Scientist: The target is ribosome hibernation promoting factor: MQINLTGHHVDITEPLRGYVDTKFARLERHLDHVINAHVILSVEKLRQKAEATLLINGTSVFADAVHEDMYAAIDGLVDKLDRQVIKYKEKRQSYRGGKGVTESDSDDESLAN

The starting nanobody is: EVQLLESGGGEVQPGGSLRLSCAASGFTVNSYAMHWYRQAPGKQREWVSTIAPSGDTVYAESVKGRFTISRDNAKNTLYLQMSSLRAEDTAVYYCARGFGANTSAYVWGQGTLVTVKP

This is the structural model for those sequences.
């Protein structure tokens, strides 16, 4: 997984980068492909916000989380993304298994349209 | 009042082990990220390890495999188990509660000295 980590009014420190890298490695377990992640950590007043967009084979998955503690915000973000990644993987598997249709030939189109 | 008090520092031989403790009051240790930092003489304070509210941990490269951060939520206490100690581990060790990158907003303990000597 390639992670672009940006801070908005937050310096990205070694512990924060290490924590993001460790938590996002969990998402990679659900996918066979290298995915890109754009992660933004920000502070608004006293709230810590973590947000990310995952780019998976042309599909975007977005989540954010807010907490008083940035590490807890990152945890909440990853939990939300993990649910989305699982749904993505299941949708792909279900789609291929559900109809058996791509039968490399599209000649049977009239029935599907 | 949020307060942190470190203990367990002392002298130890190279290759030895120590366990540091950090007693917390005014908050619960599992509600925030908790950190260990250290400062050797003449150097700037450096990060050692963090335990997140979830219990997940992360370590500086220089201490991976030798140090273990943990907590006891019932005692409201943070720990650092240090093993395979080396001369370069000699420092004052600080526990901290904090969020984000702004360490000036962290709550710091007063530190406990660890000296690794022959």
């Amino acid at each position: 997984m390639q992670i672009n980590l940006t801070g908005h009014h937050v310096d990205i420190t070694e512990p924060l980068r290490g924590y993001v890298d460790t938590k996002f490695a969990r998402l990679e377990r659900h996918l066979d492909h290298v995915i890109n992640a754009h992660v933004i950590l920000s502070v608004e007043k006293l709230r810590q916000k973590a947000e990310a967009t995952l780019l998976i084979n042309g599909t975007s998955v977005f989540a954010d989380a807010v907490h008083e503690d940035m590490y807890a915000a990152i945890d909440g973000l990853v939990d939300k993304l993990d649910r989305q990644v699982i749904k993505y993987k299941e949708k792909r598997q279900s789609y291929r298994g559900g109809k058996g249709v791509t039968e490399s030939d599209s000649d049977d189109e009239s029935l599907a349209n | 009042e949020v307060q942190l008090l470190e203990s367990g520092g002392g002298e130890v031989q190279p290759g030895g082990s120590l366990r540091l403790s950090c007693a917390a009051s005014g908050f619960t240790v599992n509600s925030y990220a908790m950190h260990w930092y250290r400062q050797a003489p003449g150097k700037q304070r450096e990060w050692v390890s963090t335990i997140a509210p979830s219990g997940d941990t992360v370590y500086a490269e220089s201490v991976k495999g030798r140090f273990t951060i943990s907590r006891d939520n019932a005692k409201n206490t943070l720990y650092l188990q240090m093993s395979s100690l080396r001369a370069e581990d000699t420092a004052v060790y600080y526990c901290a509660r904090g969020f984000g990158a702004n360490t000036s907003a962290y709550v710091w303990g007063q530190g406990t000295l660890v000296t690794v000597k022959p």

Colleague: All structures here are modelled, and the binding effects estimated from them have not been tested experimentally.

Scientist: Numbering each chain sequentially, what does A33H in the binder's CDR1 do?

Colleague: It is predicted to destabilize the complex severely. The alanine rests against target Y71, and its backbone hydrogen-bonds to target D69. With histidine the binder cannot be placed reliably, which suggests there is no room for a ring.

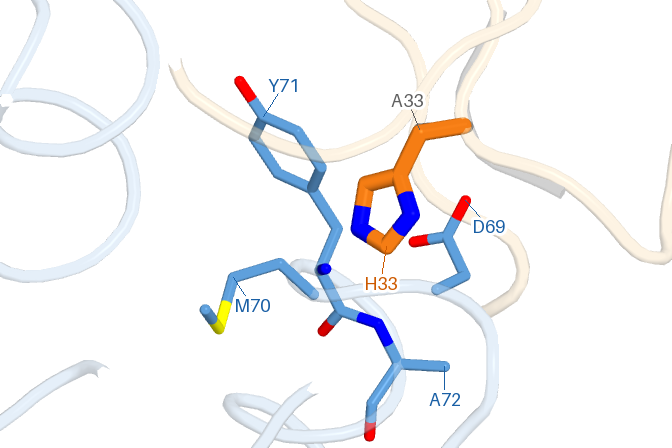
A33H overlaid on the parent pose, with the old side chain gray, the new one orange, and target residues including D69 and Y71 blue. Each close-up shows one of several predicted models, with close polar atoms joined by dashes; a bond that most other predictions lack is treated as absent in the text.

Scientist: And D56F in CDR2?

Colleague: Predicted affinity decreases. The aspartate lies against target Y19 and forms a salt bridge with target K23, although it is near the like charge of target D75. Phenylalanine gives up that charge, but its pose is too uncertain to establish the cause.

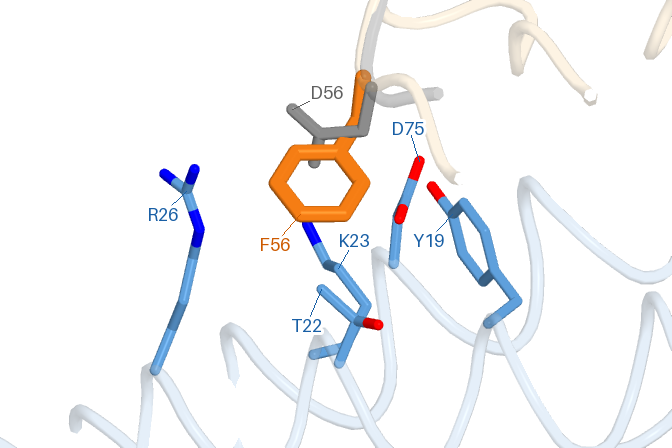
D56F beside target Y19, K23 and D75.

Scientist: What about A101P/T103P/A105L in CDR3?

Colleague: The modelled interaction gets stronger, and this becomes the parent sequence. Binder residue 101 trades target D11 for the hydrophobic V10, L16 and V43, while binder P103 gains target T13. Binder residue 105 still makes no lasting contact, and binder F99 leaves target Q48. The prolines may stiffen the loop and improve nonpolar packing, but no single swap can take the credit.

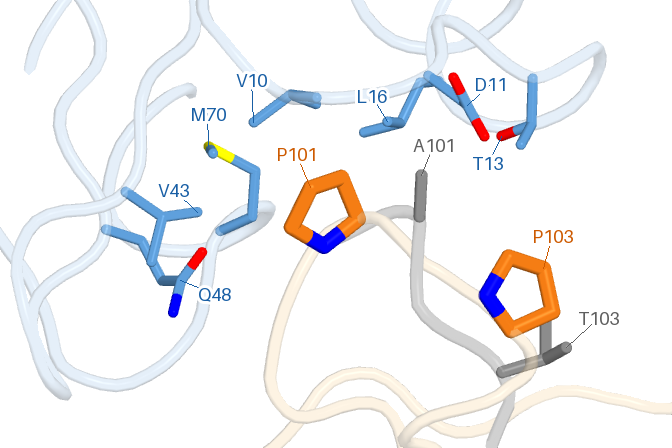
A101P and T103P with target V10, D11, T13, L16 and V43.

Scientist: How does A33K/G98H/P101F fare?

Colleague: It is a far poorer predicted binder, with no dependable pose. Larger side chains replace the alanine on target Y71, the glycine near target D69 and the proline on the hydrophobic patch. Crowding is plausible, though the swaps cannot be judged separately.

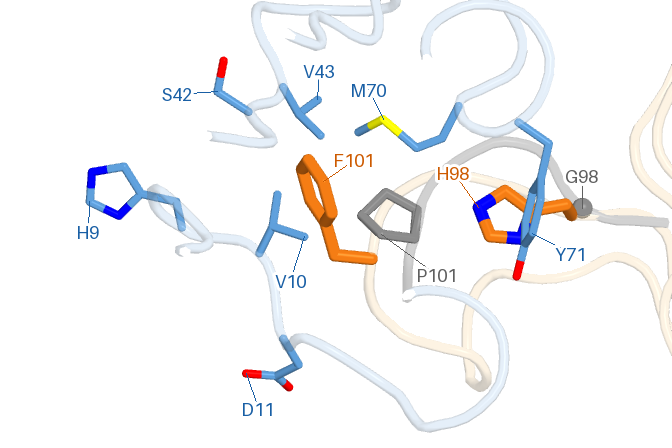
P101F and G98H overlaid on the parent pose, near target V10, V43 and Y71.

Scientist: What happens with S104N?

Colleague: It is predicted to be neutral. Neither side chain at this CDR3 position steadily engages the target. A backbone hydrogen bond appears between binder F99 and target M70 without evident benefit, and serine stays.

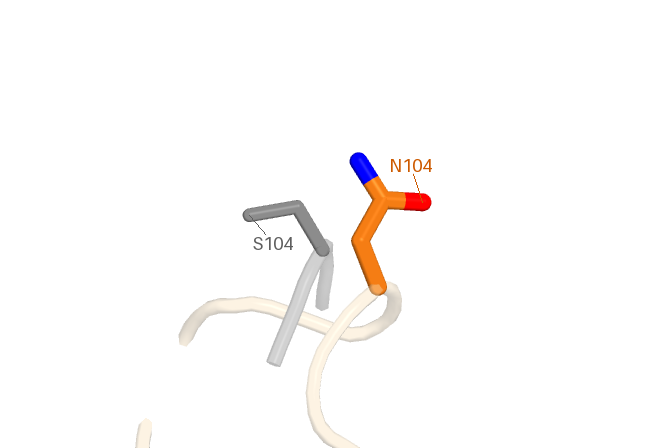
S104N, with no target residue near enough to draw.

Scientist: And G98V, in the same loop?

Colleague: Predicted affinity increases, so valine joins the parent sequence. Glycine only grazes target D69, and valine grazes both D69 and Y71. Elsewhere, binder H35 gains packing against target P15, and binder N102 hydrogen-bonds to the backbone of target D11. Valine may help indirectly by restricting the loop's shape.

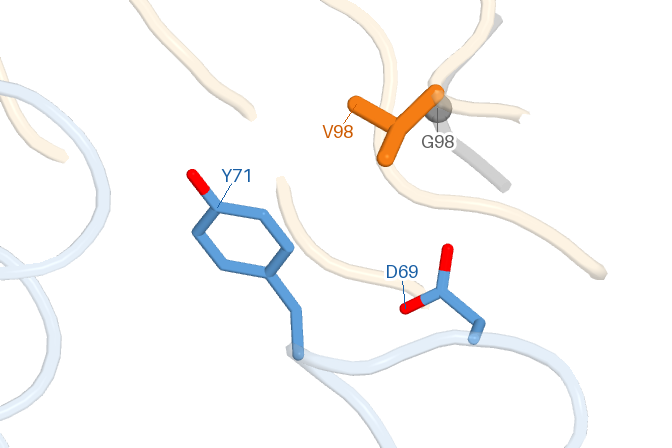
G98V near target D69 and Y71.

Scientist: What does S54V do in CDR2?

Colleague: The modelled interaction is about as strong as before. A hydrogen bond to target D75 becomes a packing contact, and binder N102 loses its bond to target D11. Those bonds seem dispensable, but the swap is not kept.

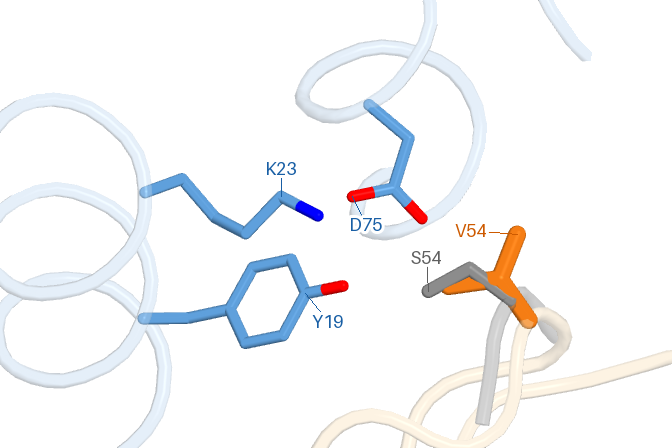
S54V with target Y19, K23 and D75.

Scientist: How about nearby A52V?

Colleague: That is predicted to be strongly deleterious. Alanine sits against target Y19. Valine reaches target Y71 as well, but binder P53 loses contact with target D69. The branched side chain may wedge CDR2 out of position, so touching more of the target need not help.

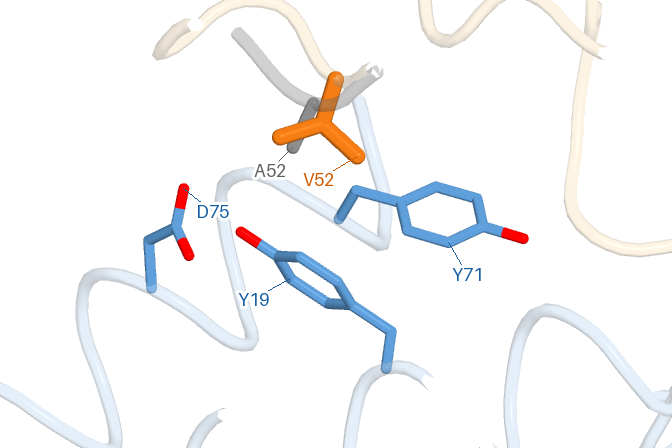
A52V beside target Y19, Y71 and D75.

Scientist: And A52G?

Colleague: It is predicted to stabilize the complex and enters the parent sequence. Glycine merely brushes target Y19 and D75, but binder Y32 now packs against target E68 and D69, and binder P53 shifts from target D69 to Y71. The contacts of binder H35 with target P15 and binder N102 with target D11 disappear. Removing the methyl group perhaps lets CDR1 and CDR2 settle more comfortably.

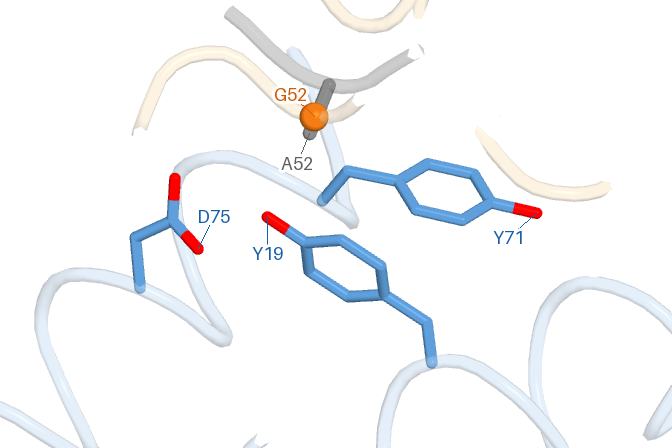
A52G beside target Y19, Y71 and D75.

Scientist: What comes of the Y32A/S54R/V98I mutant?

Colleague: Predicted affinity hardly moves, so the parent sequence stands. Binder residue 32 loses target E68 but still touches D69. Binder R54 exchanges serine's hydrogen bonds to target Y19, K23 and D75 for salt bridges with D75 and D79, while binder I98 only skims target Y71. Gains and losses may cancel.

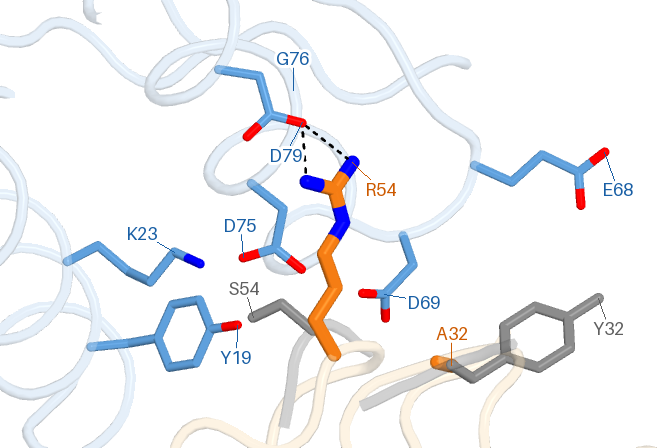
S54R and Y32A with target E68, D69, D75 and D79.

Scientist: And G52A/P53I/P101S?

Colleague: The modelled interaction gets much weaker. Binder A52 regains target Y19, but binder I53 makes only glancing contacts where proline packed against target Y71 and A72. Binder S101 leaves target V10 to touch M70 and hydrogen-bond to Q48, and binder Y32 loses target E68 and D69. Undoing the favorable glycine probably contributes, though each swap's share is unknown.

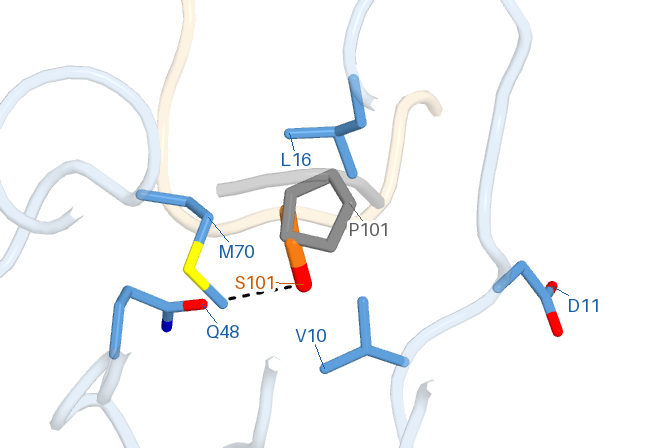
P101S with target V10, Q48 and M70.

Scientist: What about S54K?

Colleague: The prediction is neutral, and serine remains. Lysine lies against target D75 and forms a salt bridge with target D79, but gives up serine's hydrogen bonds. A positive charge suits this acidic patch, apparently no better than a small hydroxyl does.

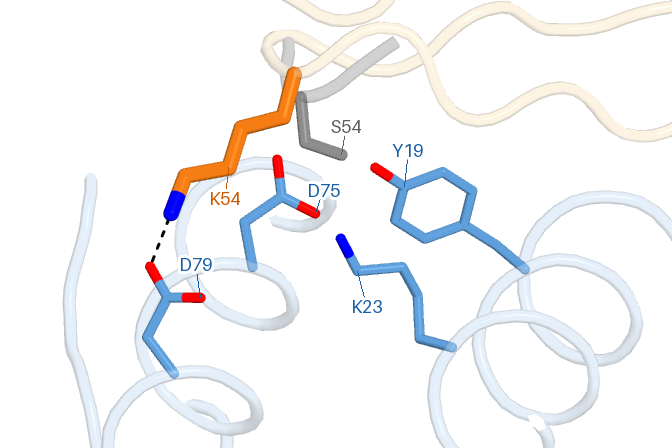
S54K near target D75 and D79.

Scientist: How does P53D do?

Colleague: This mutant is a poorer predicted binder. Aspartate keeps contact with target A72, loses target Y71 and brings a negative charge close to target D75. Binder Y32 also loses its hydrogen bond to target E68. Repulsion and lost packing are both plausible causes.

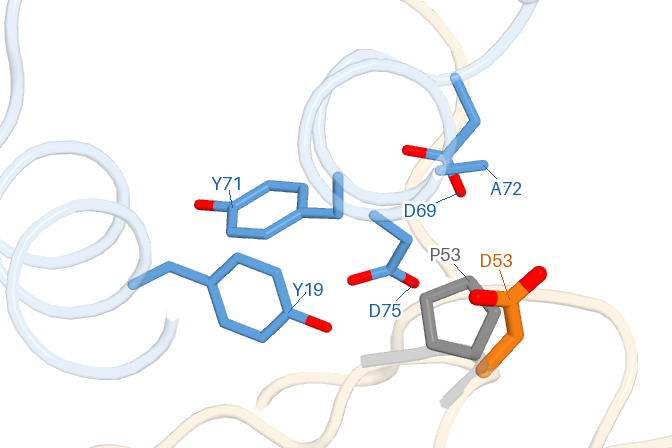
P53D with target Y71, A72 and D75.

Scientist: And D56H?

Colleague: Predicted affinity is essentially unchanged, so aspartate stays. Histidine loses the salt bridge but packs against target Y19, T22 and K23 and hydrogen-bonds to T22, while binder S54 gains packing on target D75. Losing the charge therefore seems insufficient to explain D56F, and a polar group may be what matters.

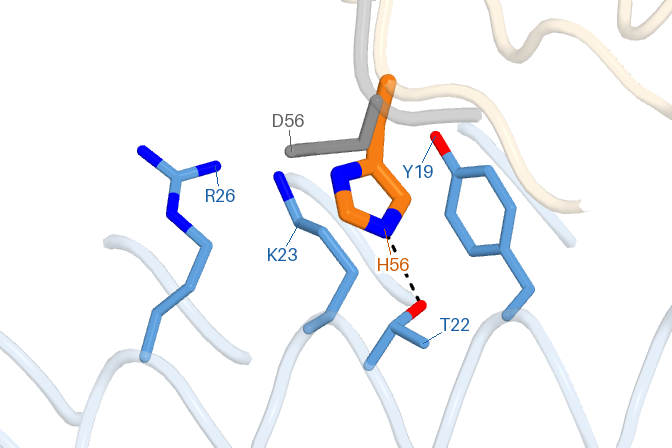
D56H beside target Y19, T22 and K23.

Scientist: What does A33F give?

Colleague: A large drop in predicted affinity. No trustworthy arrangement replaces alanine's fit against target D69 and Y71. As with histidine, the ring is probably too big.

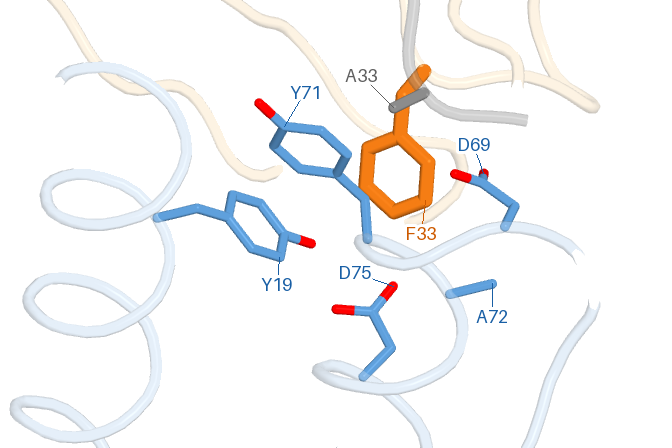
A33F near target D69, Y71 and A72.

Scientist: And G52D?

Colleague: It is predicted to destabilize the complex greatly, leaving the binder's placement unresolved. Aspartate would add bulk and negative charge where glycine just skirts target Y19 and D75. That fits a tight site where glycine is preferred to alanine, and alanine to valine.

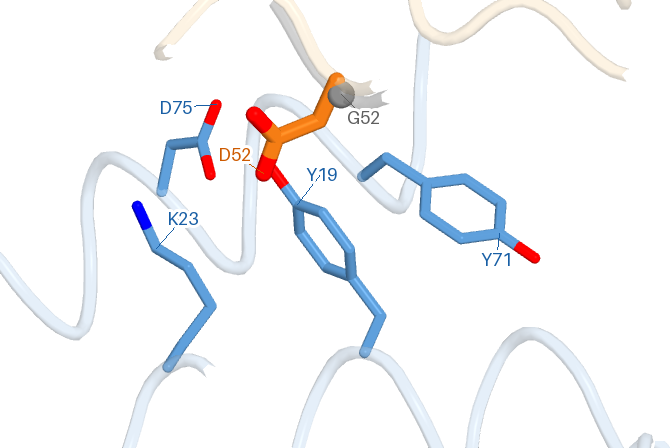
G52D overlaid on the parent pose, near target Y19, Y71 and D75.

Scientist: What about Y32N in CDR1?

Colleague: The modelled interaction holds about level, and the swap is not adopted. Tyrosine's packing and its hydrogen bond to target E68 give way to a hydrogen bond with target D69, while binder P101 loses target V10. The aromatic ring appears replaceable.

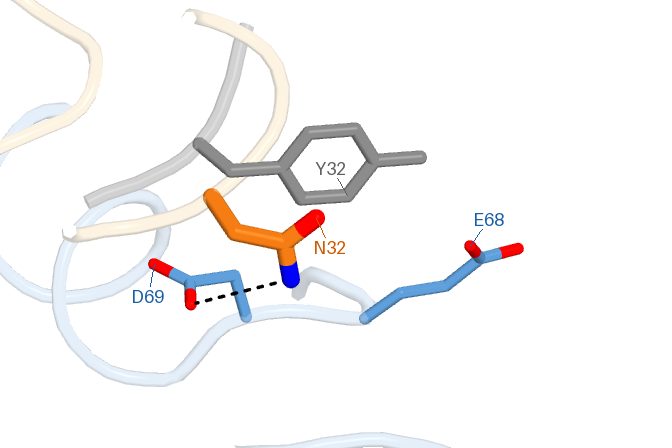
Y32N with target E68 and D69.

Scientist: Which design comes out best overall?

Colleague: The A52G/G98V/A101P/T103P/A105L mutant, a far better predicted binder than the start, with a confidently modelled interface.

Its sequence is: EVQLLESGGGEVQPGGSLRLSCAASGFTVNSYAMHWYRQAPGKQREWVSTIGPSGDTVYAESVKGRFTISRDNAKNTLYLQMSSLRAEDTAVYYCARVFGPNPSLYVWGQGTLVTVKP

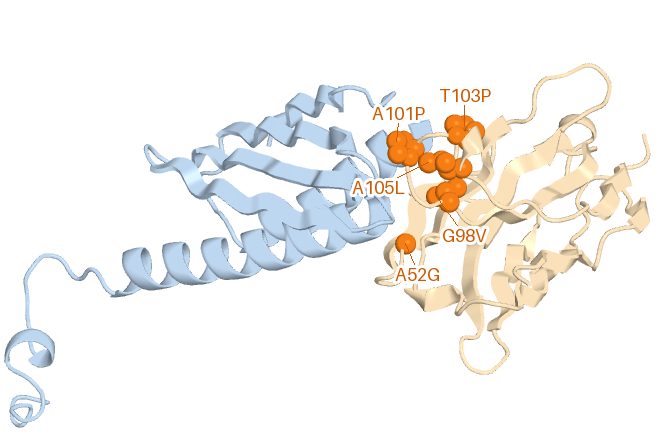
The final complex, with the target pale blue, the binder pale orange and side chains that differ from the start as orange spheres.

Scientist: So what does this target want from a binder?

Colleague: The predictions favor a close fit around two target tyrosines. Binder A33, H35, T50 and P53 surround target Y71, while binder S54, D56 and V58 meet target Y19. Binder W47, in the framework, covers target E14 and P15, and binder Y32 and F99 meet target E68. Of these, binder H35, W47, T50, V58 and F99 are never varied, so their preferences are unknown.

On the binder, the models favor alanine at 33, glycine at 52, proline at 53, valine at 98, and the CDR3 combination of P101, P103 and L105. Positions 32 and 54 tolerate varied chemistry, and 56 accepts aspartate or histidine. The predictions argue against bulk at 33 or 52, phenylalanine at 56, and aspartate at 52 or 53, close to target D75.